Scientist: A leucine on one of the target's strands meets two binder helices at once. The target is the bacterial UPF0237 protein ENN66_06895: MDYNNNQADKDLAVVLVVGRDRSGIVAQISDFLWKEEINIEDISQKIMQGIFVMAMLVDLANARSDLGVLAPKIEKLGDKIGLSIQIQHQRIFTAMHRV

The starting minibinder is: SLEEELRFIDIAAELLPEIFPDFDPRAARSLLRIFLRILAKEFGHDDDDDDEDEEEYRRRRREILRENFDPDVVDDALAALAQ

Predicted complex (target, then binder):
């Protein structure tokens, strides 16, 4: 298993989470991703004055569902746990310019 | 309250550019559009007061966003949202 082997095969997306901080956020979202067979590549989060903001870089290459099915599901998870959650392909964030 | 909602928006808008340092700064329009969708979901107007409180919210939201993102990008994103 080569460390560089996964880079060409990845299908990267960003999960963005915003809302009031509460216990179990990361665990509940990670459980959803795990059940969809989605690998978490990186997590960045910040909390300030009770406001939680998180971005997860995830790899959809082996996901059970494509993004069109995943997006409504993870948004409903957000509704259930009291947070706003969106998922988008990483390219939407990084593809505007190559210079 | 309106003050509490605007505080939430101010804090979140400040944090968003910092949480994913690999984001291309020129992708700010996409990040902002996603954030606006989140705000609409979190704070969608839904009170018995129809337009005055909503206009105050939108005006102050715009000012907060313009302080944390490029003002031209903010105005463009808000115009697209109004379509």

Colleague: Every structure and effect on binding here comes from a prediction model, not a laboratory measurement.

Scientist: What about A12F/L15I in binder helix 1? A12 grazes target V18, I51 and V53, while L15 rests on target K46, M48 and V53.

Colleague: Predicted binding is weaker. F12 reaches target L16, and I15 shifts toward target S44 and Q45. Binder L16 loses its contacts, perhaps crowded out by the ring.

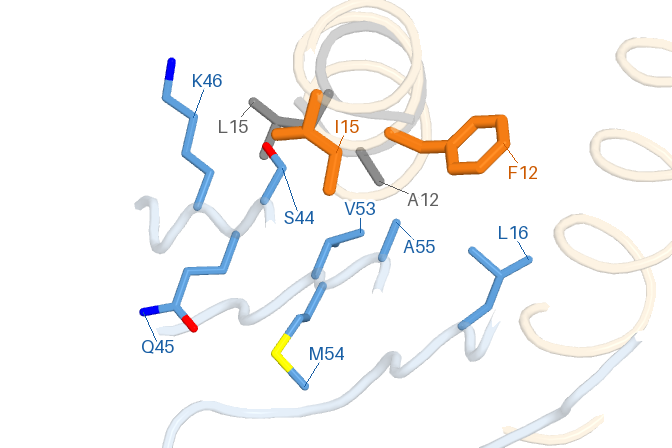
A12F/L15I near target L16, S44 and V53, old binder overlaid on the new pose, with old side chains gray, new ones orange and target residues blue. Here and below, any dashes link polar atoms that lie close in one sampled model; the description keeps to bonds found in a majority of the models.

Scientist: And L16M/S30R/E42N? Binder L16 touches target L16 and V53, S30 hydrogen-bonds to target I92's backbone, and E42 brushes target S84.

Colleague: Together they are predicted to be neutral, so the parent stays. M16 keeps only target L16, R30 lies against target I92, and N42 hydrogen-bonds to target S84. Gains and losses may cancel.

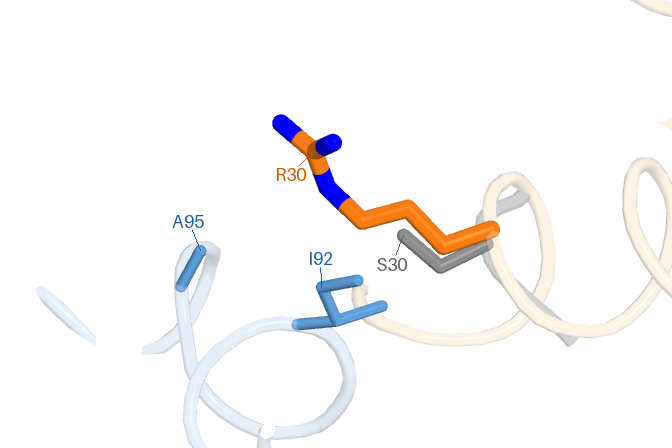
S30R beside target I92 and A95.

Scientist: L15M/S30P/R37F revisits two of those positions and replaces R37, which hydrogen-bonds to target Q86.

Colleague: That is a far poorer predicted binder, with no reliable placement. Proline may disrupt helix 2, though its effect isn't isolated.

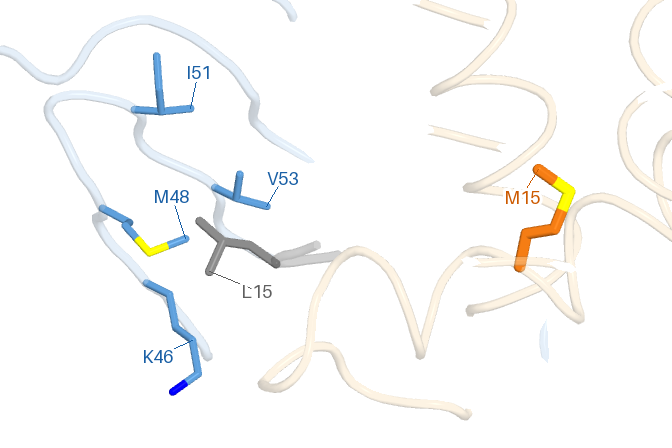
L15M overlaid on the earlier pose, near target K46, M48 and V53.

Scientist: How about I11N/R26L/A27G? I11 touches target M48, Q49 and I51, A27 touches target F93, and R26 has no steady partner.

Colleague: The set is predicted to be harmful. N11 only skims the target, and L26 and G27 make no lasting contact. Losing nonpolar surface probably contributes.

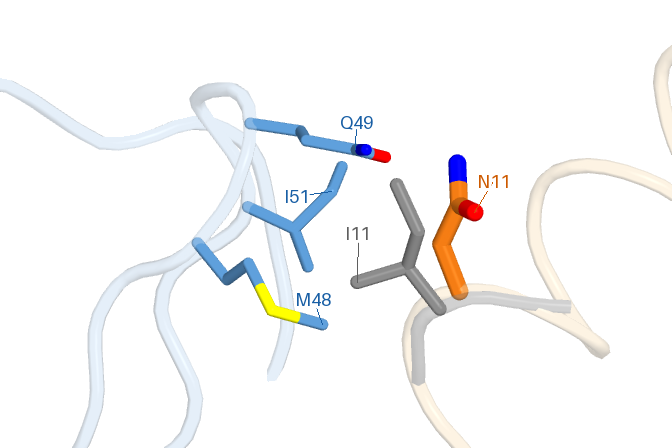
I11N beside target M48, Q49 and I51.

Scientist: And A27V alone, where helix 2 meets target F93?

Colleague: It is predicted to be helpful and becomes the parent. V27 reaches target V14 and Q90, while binder D22 hydrogen-bonds to target S44 and binder F23 meets target D42. The larger nonpolar group seems to reseat the binder on the strands.

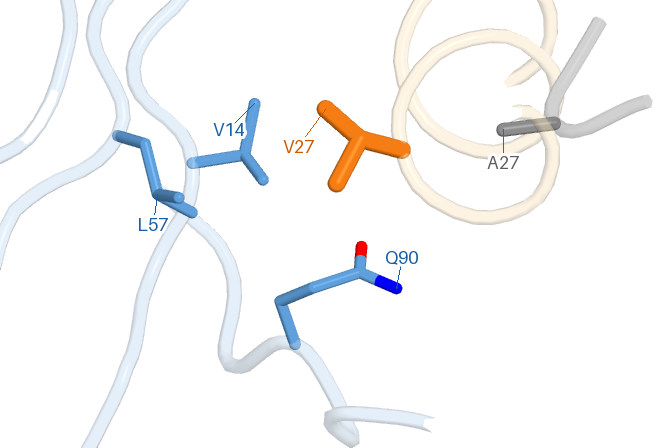
A27V near target V14, L57 and Q90, old binder overlaid on the new pose.

Scientist: What of L15A/D51H? L15 now touches target K46, I47, M48, I51 and V53, while D51, in helix 3, has no partner.

Colleague: Predicted binding is stronger, and both changes carry forward. A15 still touches target K46, M48 and V53, H51 stays free, and binder I19 gains target Q45 and A55. A smaller residue may let helix 1 settle better, though either change could be responsible.

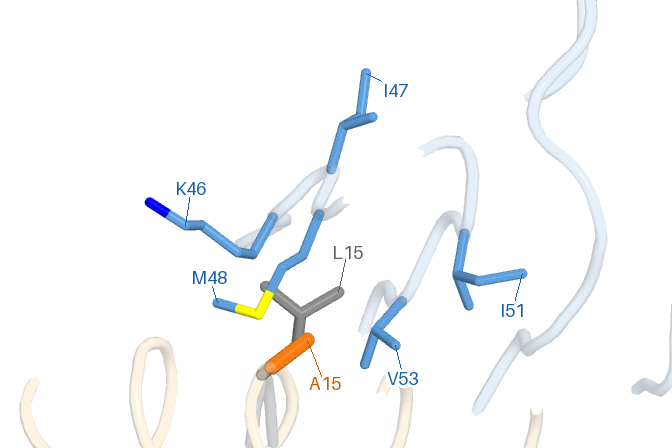
L15A beside target K46, M48 and V53.

Scientist: I9F/D50I alters helix 1 and a loop, at positions without steady target contacts.

Colleague: The pair is predicted to be strongly deleterious. Neither new residue engages the target, so contacts don't explain it.

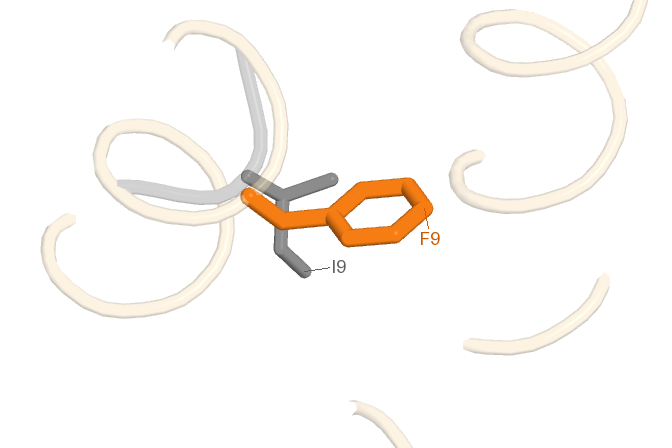
I9F, with no target residue close enough to draw.

Scientist: And R26E? In this parent, R26 hydrogen-bonds to target F93's backbone.

Colleague: It is a poorer predicted binder. E26 leans on target I92, and binder D22 and F23 lose target S44 and D42. Glutamate cannot donate arginine's hydrogen bond, which may unsettle this region.

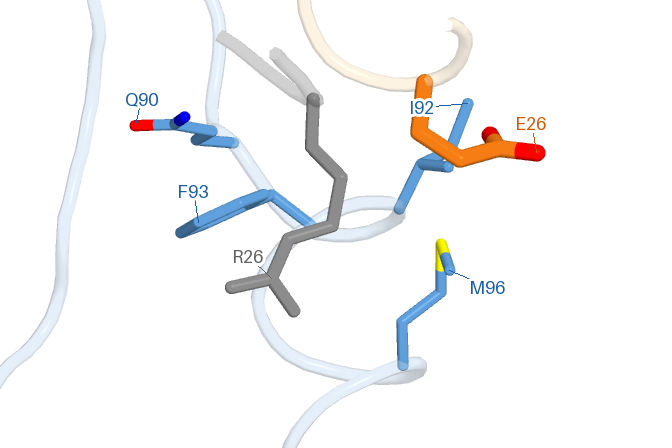
R26E near target I92 and F93.

Scientist: What does D49T do, at a loop position off the interface?

Colleague: Predicted binding weakens. T49 has no steady partner either, leaving the cause unclear.

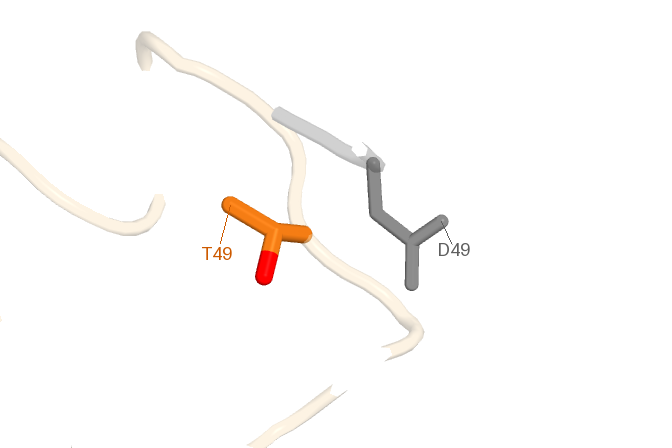
D49T, with no target residue nearby.

Scientist: Consider I19L/L31Y/I38L. I19 touches target S44, Q45 and A55; L31 touches target V14, L16 and A55; I38 touches target L16, S84 and Q86.

Colleague: Predicted binding is much weaker. L19 and L38 keep most of those partners, but Y31 leaves its patch for target F93. Tyrosine may be too large and polar for the leucine's place.

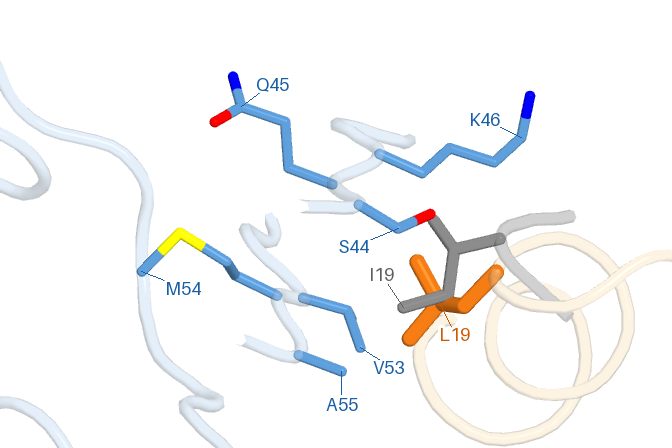
I19L beside target S44, Q45 and M54.

Scientist: And F23W/L31M/R37T? Besides L31, that replaces loop residue F23, on target D42, S44 and A55, and R37, now grazing target Q86 and Q88.

Colleague: This design is predicted to be very harmful to binding. W23 hydrogen-bonds to target D42 and T37 to target Q88, but M31 loses target V14. Binder D22 and S30 also lose their hydrogen bonds, so the new contacts may displace better ones.

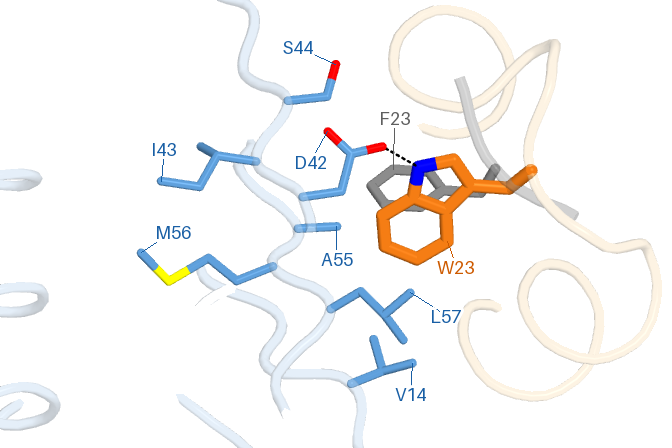
F23W near target V14, D42, A55 and L57.

Scientist: What about just R37K, at that light contact with target Q86 and Q88?

Colleague: It is predicted to be deleterious. K37 rests against target Q86 and keeps the charge. Arginine's broader polar tip may suit these glutamines better, but the contacts give no clear reason.

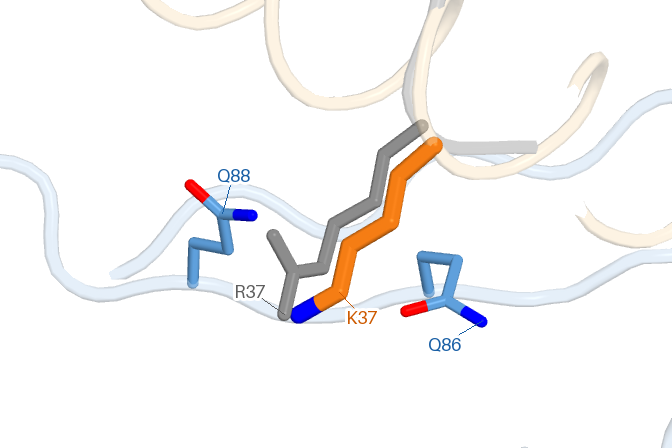
R37K beside target Q86 and Q88.

Scientist: And I11L/F35V? I11 sits against target M48, Q49 and I51, and F35 against target L16.

Colleague: Predicted binding is far weaker, and the binder's position becomes uncertain. Reshaping one nonpolar contact while shrinking another may loosen both helices.

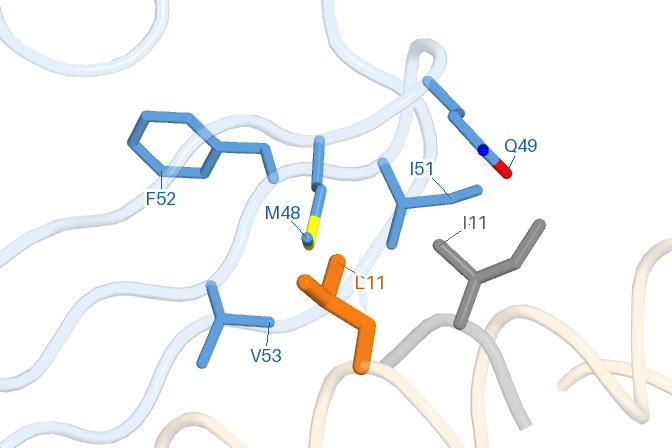
I11L near target M48, Q49 and I51.

Scientist: How does S30T/I34L/D49T fare? S30 hydrogen-bonds to target Q90, I34 touches target V14, L16, Q86 and Q88, and D49 is free.

Colleague: It is a better predicted binder and the new parent. T30 keeps the bond and adds target V14 and Q88, plausibly through its extra methyl. L34 retains target V14, L16 and Q86. T49 remains free and is predicted to be harmful alone, so the helix changes probably supply the gain.

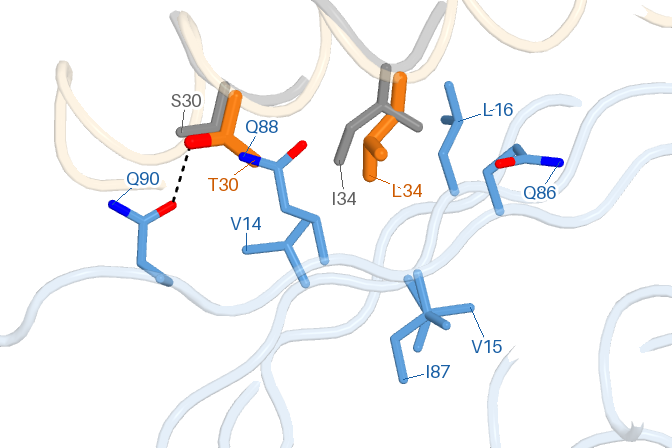
S30T/I34L against target V14, L16, Q88 and Q90.

Scientist: What about D22Q/L34F? D22 hydrogen-bonds to target S44, and L34 covers target V14, L16 and Q86.

Colleague: That makes a much poorer predicted binder. Q22 disengages, F34 touches target L16 and Q88, and binder V27 and T30 lose target V14. The ring may pry helix 2 away, compounding the lost bond.

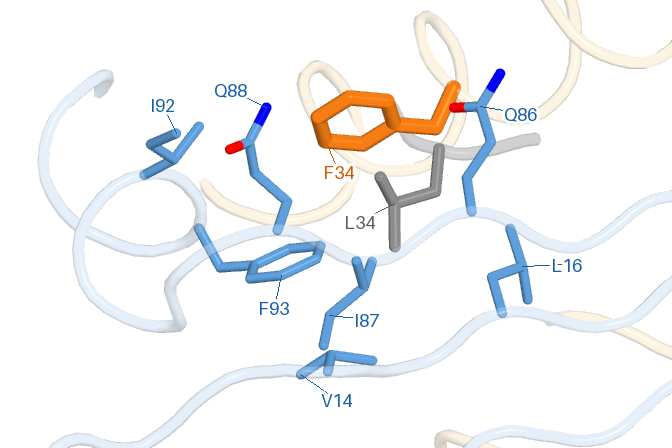
L34F near target V14, L16 and Q88.

Scientist: And A15F/L34K/E42I? A15 touches target M48 and V53, L34 covers the patch around target L16, and E42 lies near the like-charged target D79.

Colleague: The combination is predicted to be highly deleterious, and no dependable pose emerges. Bulk at 15 or a buried charge at 34 could outweigh any relief from repulsion.

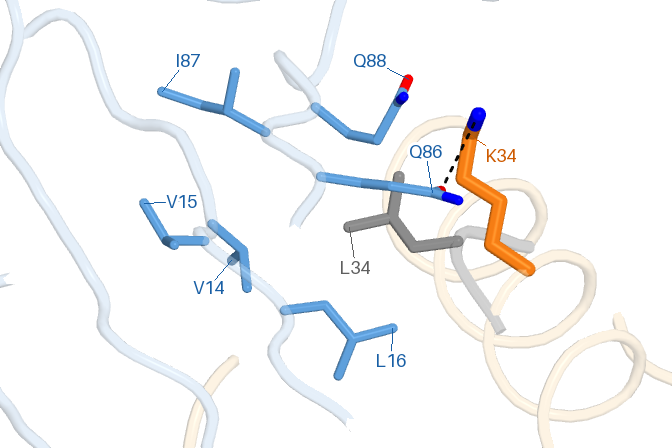
L34K near target V14, L16 and Q86.

Scientist: What happens with L16A, where the binder's leucine touches target V53?

Colleague: Predicted binding is much weaker. A16 loses contact and the pose shifts, separating binder A15 from target V53 and breaking binder K41's salt bridge to target E75. The leucine probably braces helix 1.

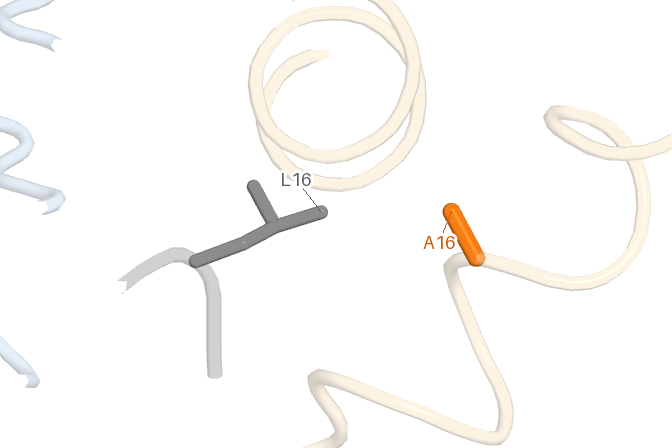
L16A, old binder overlaid on the new pose, with no target residue close enough to draw.

Scientist: Which design comes out best overall?

Colleague: The one carrying L15A/A27V/S30T/I34L/D49T/D51H, a far better predicted binder than the start, with a confidently modelled interface: SLEEELRFIDIAAEALPEIFPDFDPRVARTLLRLFLRILAKEFGHDDDTDHEDEEEYRRRRREILRENFDPDVVDDALAALAQ

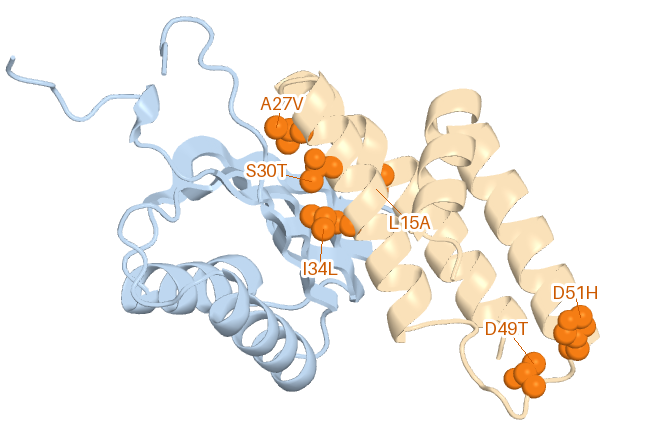
The final complex, target pale blue and binder pale orange, with side chains that differ from the start as orange spheres.

Scientist: So what does this target want?

Colleague: The predictions favor closely fitted nonpolar side chains across its strands. On binder helix 1, F8, I11, a small A15 and a full-sized L16 cover target V18, M48, I51 and V53, while I19 and the loop's F23 meet target A55. On helix 2, V27, L31, L34, F35 and I38 surround target V14 and L16. Polar residues line the rim, with binder D22, T30, R37 and K41 pairing with target S44, Q90, Q88 and E75, respectively.

The predictions disfavor alanine at binder position 16, glutamate at 26 and lysine at 37. Less certainly, because those changes come in groups, they disfavor larger rings at 12, 15, 23, 31 or 34, proline at 30, and polar or charged residues at 11 or 34. Even positions away from the target can alter predicted binding.